User: A glutamate flanked by tryptophans sits in one strand of my target, the bacterial Immunity protein 53 of a polymorphic toxin system.

The target sequence is: MTKFERNILAKEPIIWTGDLDDDCTARWAGLMLRSEWMDDNWWWWAVYDMQKGETTIDDSNEYDNSFIGGEAARTKAEEVAKKYIEIILHTDEV

My starting minibinder is: QDEYFFDWMKRELKRRGREVLENGKSPESVRFFLDIVDYFERLLRAYERRHHHRFRRRQRSEAIMLFKLIASLKRRLFELLAELQ

Co-folded model of the target and the binder:
Amino acid sequence: MTKFERNILAKEPIIWTGDLDDDCTARWAGLMLRSEWMDDNWWWWAVYDMQKGETTIDDSNEYDNSFIGGEAARTKAEEVAKKYIEIILHTDEV
Amino acid sequence: QDEYFFDWMKRELKRRGREVLENGKSPESVRFFLDIVDYFERLLRAYERRHHHRFRRRQRSEAIMLFKLIASLKRRLFELLAELQ
């Protein structure tokens, strides 16, 4: 996927599919965003670049398990995804 | 496939764990489920030893999440067991 293609796709809204109360996924600008209920007061999230061999951009494994709410987990994943794409769009590459 | 194995274990742990934590009424039922969780942990460790060299970075992230889920669930089950005894 080229930088130009990512730029076009990044203008689209992030659409989550699946079960927003348990296990949901968004595919956006060549990324996969994941969010999942694990336990009370604990939602896991992750962001992967599917164009780079499913490289983990970031995930909640590095943080305390005090993260609250599915909407907050999705919002965090979206923030990570948008920051990553912004970096890609401002770097020289093929 | 790795994705199926991780998804299956995750769903079983979450589903059965919630049931026991919410409705577990006896030390015997809690101990029985702790044995099941220990079994799942052994399966995950064996799977990791055998297949980690083939794991993509997503699979490594998911394996870490599963180990954390198991640790959290065991802690809560031990607390429940102590409360029931």

How do they meet?

Expert: That glutamate, Glu36, pairs with Lys10 and Lys14 in the binder's first helix. The binder's third helix lies across target Met32, Met38, Trp42, Trp44 and Tyr48. All structures and binding outcomes here are computed, not measured.

User: What do the binder edits K10E and R11Y do?

Expert: They are predicted to be very damaging, and no reliable binding pose emerges. Binder Arg11 only grazes the target, but Lys10 forms a salt bridge with target Glu36, so reversing its charge plausibly turns attraction into repulsion.

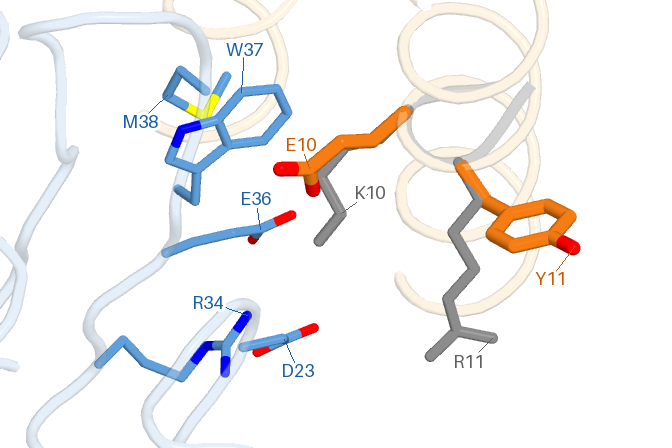
K10E and R11Y on the earlier pose, with old side chains gray, new ones orange and target residues, including Asp23 and Glu36, blue. These views use one predicted model apiece and draw its polar contacts as dashes; only those that persist from model to model count as bonds in the text.

User: What about K14F with S61A?

Expert: This variant is predicted to bind far more weakly, with its placement uncertain. Phenylalanine cannot replace the lysine's salt bridges to target Asp22 and Glu36. In helix 3, alanine lacks the hydroxyl that bonds to target Thr56 and Asp59. Either loss could matter.

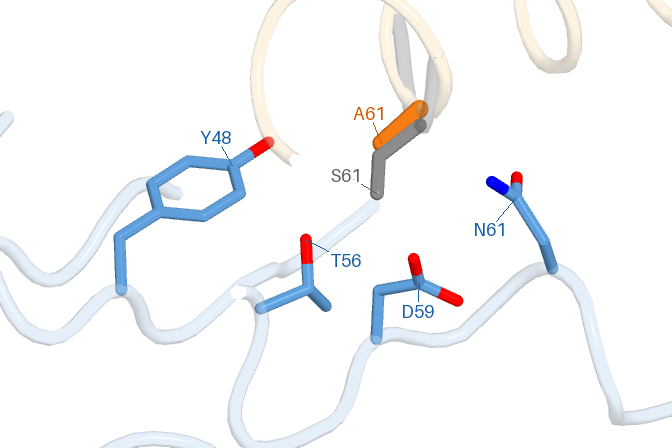
S61A on the earlier pose, near target Thr56 and Asp59.

User: And R18Y, I64K and R76N?

Expert: The trio is predicted to be very harmful. The original arginines pair with target Asp39 or Asp40, and the isoleucine rests against target Asn61. Lost charge pairing may contribute, though there is no dependable pose to inspect.

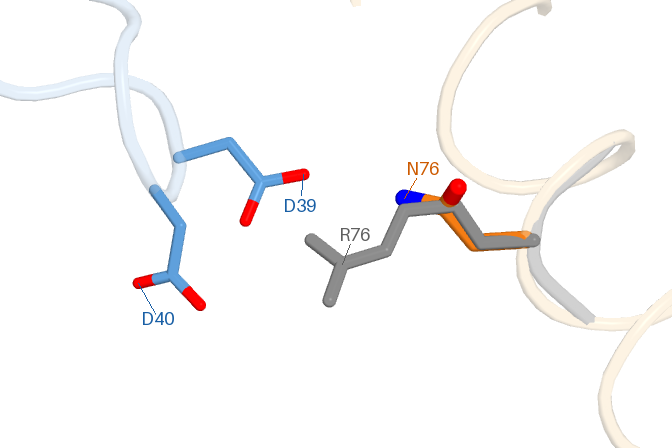
R76N on the earlier pose, beside target Asp39 and Asp40.

User: How do M65Y and K68Q fare?

Expert: Much weaker binding is predicted. The tyrosine keeps methionine's contacts with target Met38 and Trp44 and adds hydrogen bonds, while the glutamine leaves target Trp42 for Met38. Elsewhere, binder Arg58 loses a backbone bond to target Glu54, and binder Arg76 its bridge to target Asp40. The bulky ring may shift the helix.

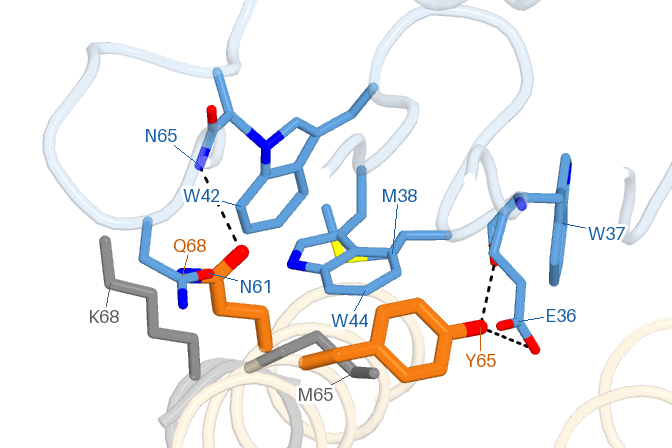
M65Y and K68Q among target Glu36, Met38, Trp42 and Trp44.

User: What happens with K68E and L69R?

Expert: They are predicted to be severely damaging, leaving no trustworthy pose. Both original side chains lie against target Trp42, and the leucine also touches target Met38. The new charges may suit this largely nonpolar patch poorly.

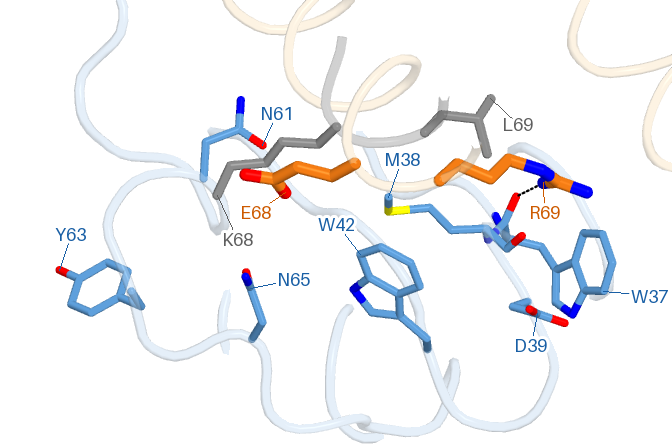
K68E and L69R near target Met38, Asp39 and Trp42.

User: What about I64A with K68Q?

Expert: This pair is predicted to be advantageous, and both edits carry forward into the best design so far. The alanine scarcely reaches target Asn61, where isoleucine made contact. The glutamine stays against target Trp42 and hydrogen-bonds to Asn61, replacing lysine's bond to that residue's backbone. Binder Arg56, in a loop, gains a bond to target Gly53. Since K68Q also appears in a losing round, its own contribution is unclear.

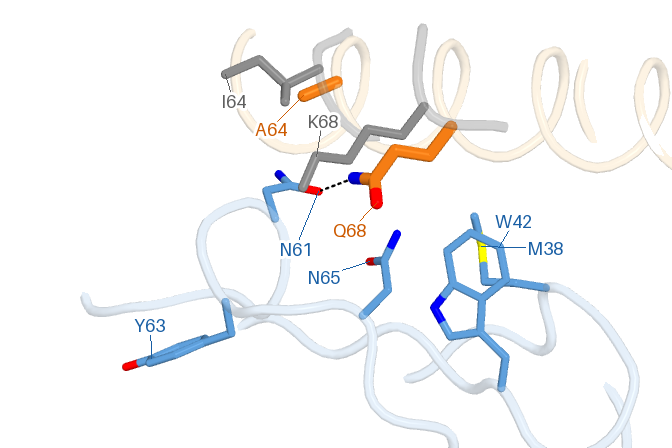
I64A and K68Q beside target Trp42 and Asn61.

User: From there, what do R58F and M65R do?

Expert: They are predicted to be very harmful, and the binder cannot be placed reliably. Binder Arg58 gives up a salt bridge to target Glu54, while a charge replaces the methionine beside target Met38 and Trp44. This round cannot separate the two.

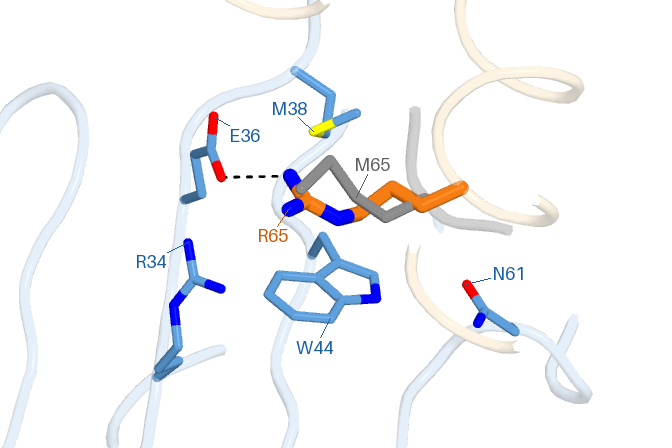
M65R near target Arg34, Glu36, Met38 and Trp44.

User: And R58Y, S61I and A64L?

Expert: The design is predicted to bind much more weakly, in a different pose. The tyrosine makes no lasting contact, the isoleucine takes the arginine's place on target Met32, Tyr48 and Glu54, and the leucine meets Tyr48. Losing the serine's hydrogen bonds may let the helix slide.

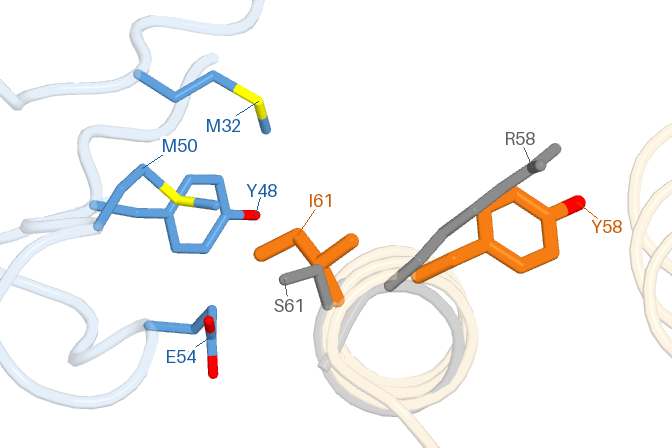
S61I and R58Y, with the old binder laid onto the new pose, near target Met32, Tyr48 and Glu54.

User: How about R57S, R58F and S72A?

Expert: Tighter binding is predicted, so all three join the best design so far. The phenylalanine keeps the arginine's backbone bonds and its packing against target Met32, Tyr48 and Glu54, losing the salt bridge but reaching target Met50. The new serine adds a bond to target Thr56's backbone, while the alanine gives up one to target Asp39. Binder Glu3 and Asp7 gain bridges to target Arg27 and Arg34. A ring plausibly suits the methionine-lined patch, although R58F fares badly alongside M65R and no edit is isolated.

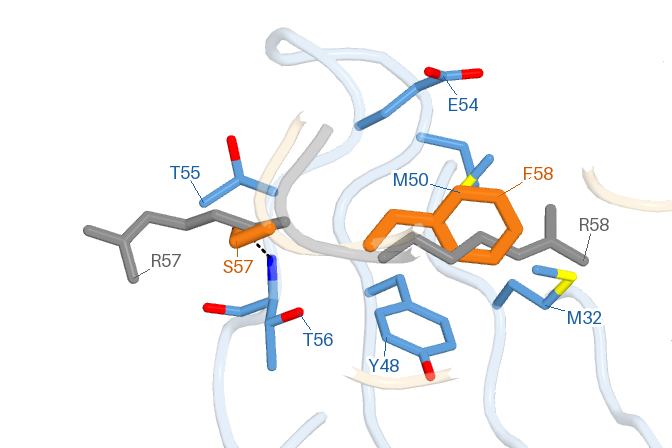
R57S and R58F among target Met32, Tyr48, Met50 and Thr56.

User: What comes of R18F, F58Y and R76E?

Expert: They are predicted to be highly damaging, with no credible pose. The arginines' bridges to target Asp22, Asp39 and Asp40 become impossible, and the glutamate may repel the latter two. The added hydroxyl's effect is unresolved.

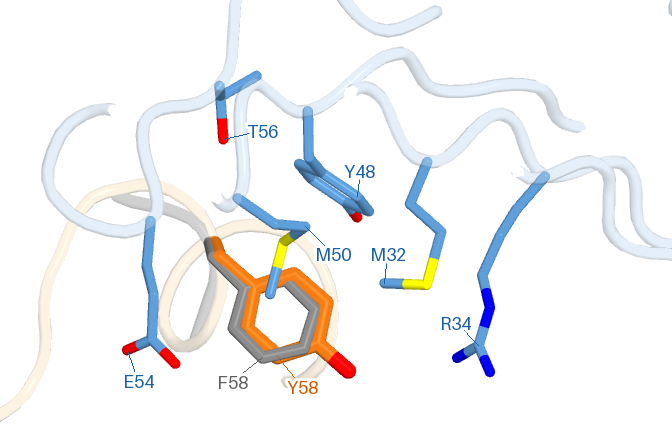
F58Y on the earlier pose, near target Met32, Tyr48 and Met50.

User: And R18K with M65R?

Expert: This variant is predicted to bind more weakly. The shorter lysine loses target Asp22. The new arginine retains methionine's packing and pairs with target Glu36, but sits near the positive target Arg34. Binder Lys10 loses its own bridge to Glu36, suggesting competition for one partner.

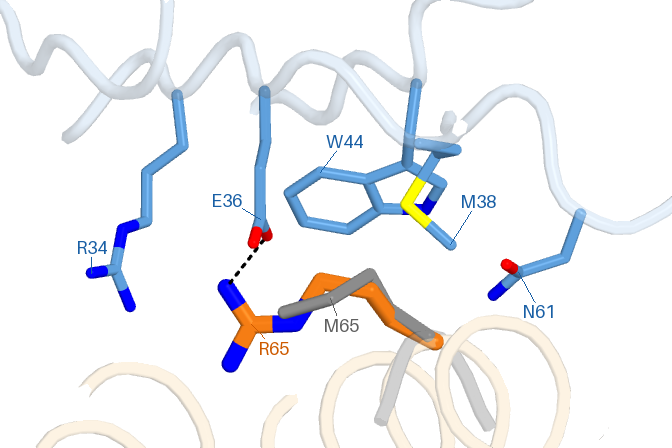
M65R beside target Arg34, Glu36 and Trp44.

User: What do S61N and R76T do?

Expert: Predicted binding is far weaker. The asparagine bonds to target Tyr48 and Asn61 but drops serine's bonds to target Thr56 and Asp59, perhaps because it is too large. The threonine keeps neither of arginine's salt bridges.

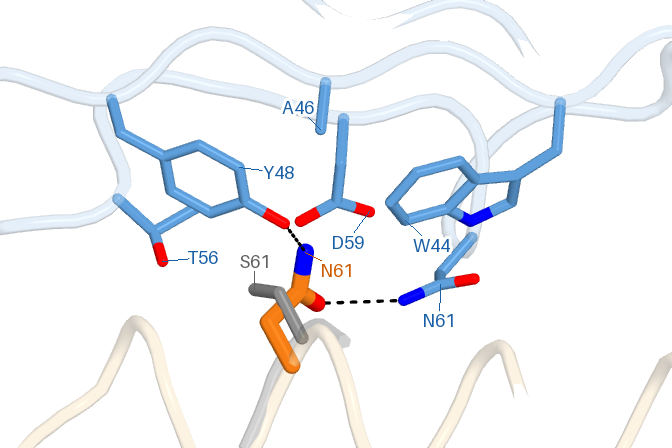
S61N among target Tyr48, Thr56, Asp59 and Asn61.

User: How do R18M and E62V fare?

Expert: They are predicted to be very harmful. The methionine loses the bridge to target Asp22. In helix 3, valine only brushes target Tyr48, where glutamate made a hydrogen bond while also pairing with target Arg34. Binder Glu3 and Asp7 lose bridges too, so a wider charge network seems disturbed.

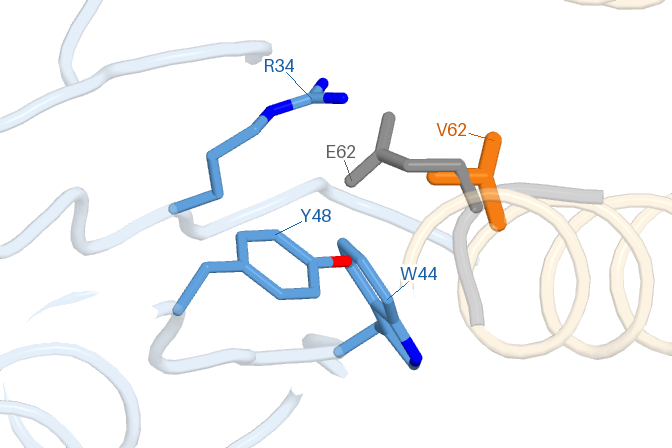
E62V near target Arg34, Trp44 and Tyr48.

User: What about R11L, E62D and A64D?

Expert: Much weaker binding is expected, and the pose is uncertain. Leucine cannot keep the bridge that binder Arg11 now makes to target Asp23. The shorter acid at binder position 62 may miss target Arg34 and Tyr48, and A64D adds charge near target Asn61.

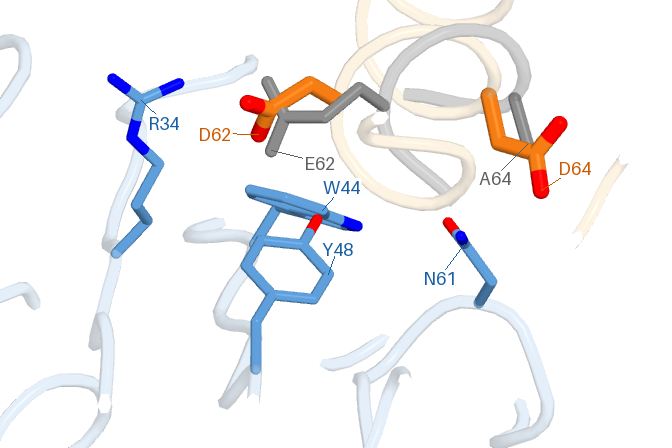
E62D and A64D on the earlier pose, near target Arg34, Tyr48 and Asn61.

User: And M65R with L69K?

Expert: The pair is predicted to be harmful. Both new side chains keep contact with target Met38 and gain bridges to target Glu36. However, the arginine again approaches target Arg34, and binder Glu3 and Asp7 lose bridges, which may outweigh the gains.

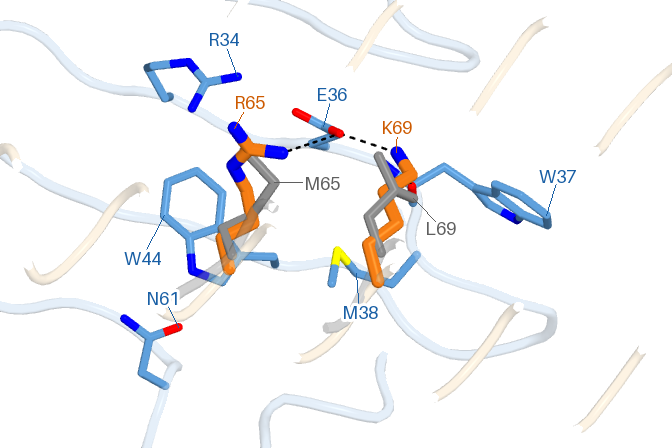
M65R and L69K beside target Arg34, Glu36 and Met38.

User: What do D7A and K14R do?

Expert: They are predicted to be severely damaging, without a dependable pose. Alanine removes a bridge to target Arg34. Arginine keeps lysine's charge but may fit poorly among target Asp22, Glu36 and Trp37. The contacts cannot settle which matters more.

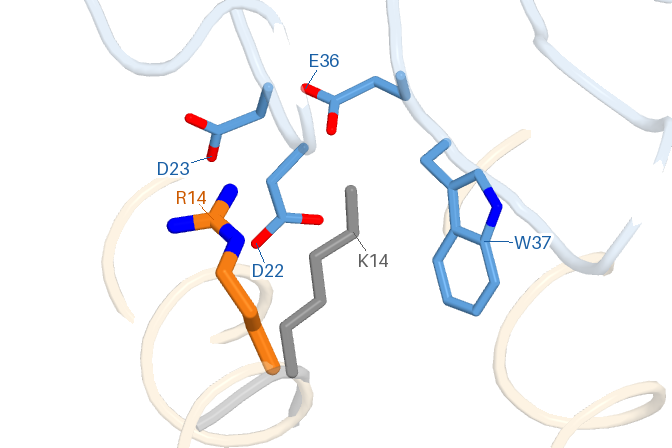
K14R on the earlier pose, near target Asp22, Glu36 and Trp37.

User: Which design is best overall?

Expert: The one carrying R57S, R58F, I64A, K68Q and S72A. It is predicted to bind far more tightly than the start, with a confidently modelled interface.

Its sequence is: QDEYFFDWMKRELKRRGREVLENGKSPESVRFFLDIVDYFERLLRAYERRHHHRFRSFQRSEAAMLFQLIAALKRRLFELLAELQ

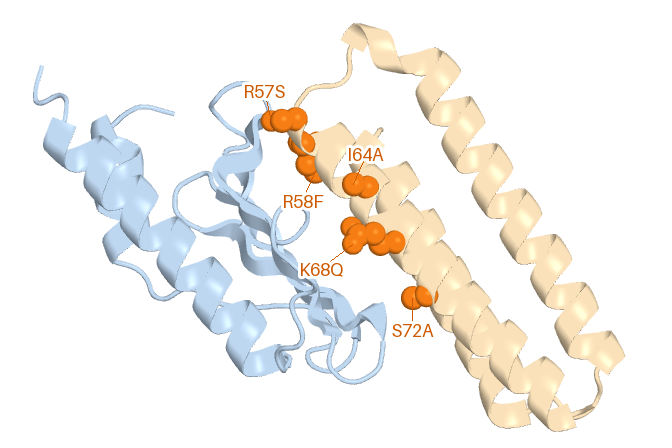
The whole complex, with the target pale blue, the binder pale orange and side chains changed from the start as orange spheres.

User: What does this target want from a binder?

Expert: The predictions favor matched charges around a nonpolar center, though grouped edits leave individual roles inferred. In binder helix 1, Lys10, Arg11, Lys14 and Arg18 meet target Asp22, Asp23 and Glu36, while binder Glu3 and Asp7 meet target Arg27 and Arg34.

In binder helix 3, they favor phenylalanine at 58 against target Met32, Tyr48 and Met50, with backbone bonds to the neighboring strand. They also favor a small hydrogen-bonding serine at 61, glutamate at 62 reaching target Arg34, nonpolar side chains at 65 and 69 over target Met38, and arginine at 76 beside target Asp39 and Asp40. Serine at 57, glutamine at 68 and alanines at 64 and 72 fit this arrangement.

They disfavor combinations that remove or reverse those paired charges, enlarge binder Ser61, or put tyrosine or arginine at 65. A new salt bridge may bring no benefit when existing ones break.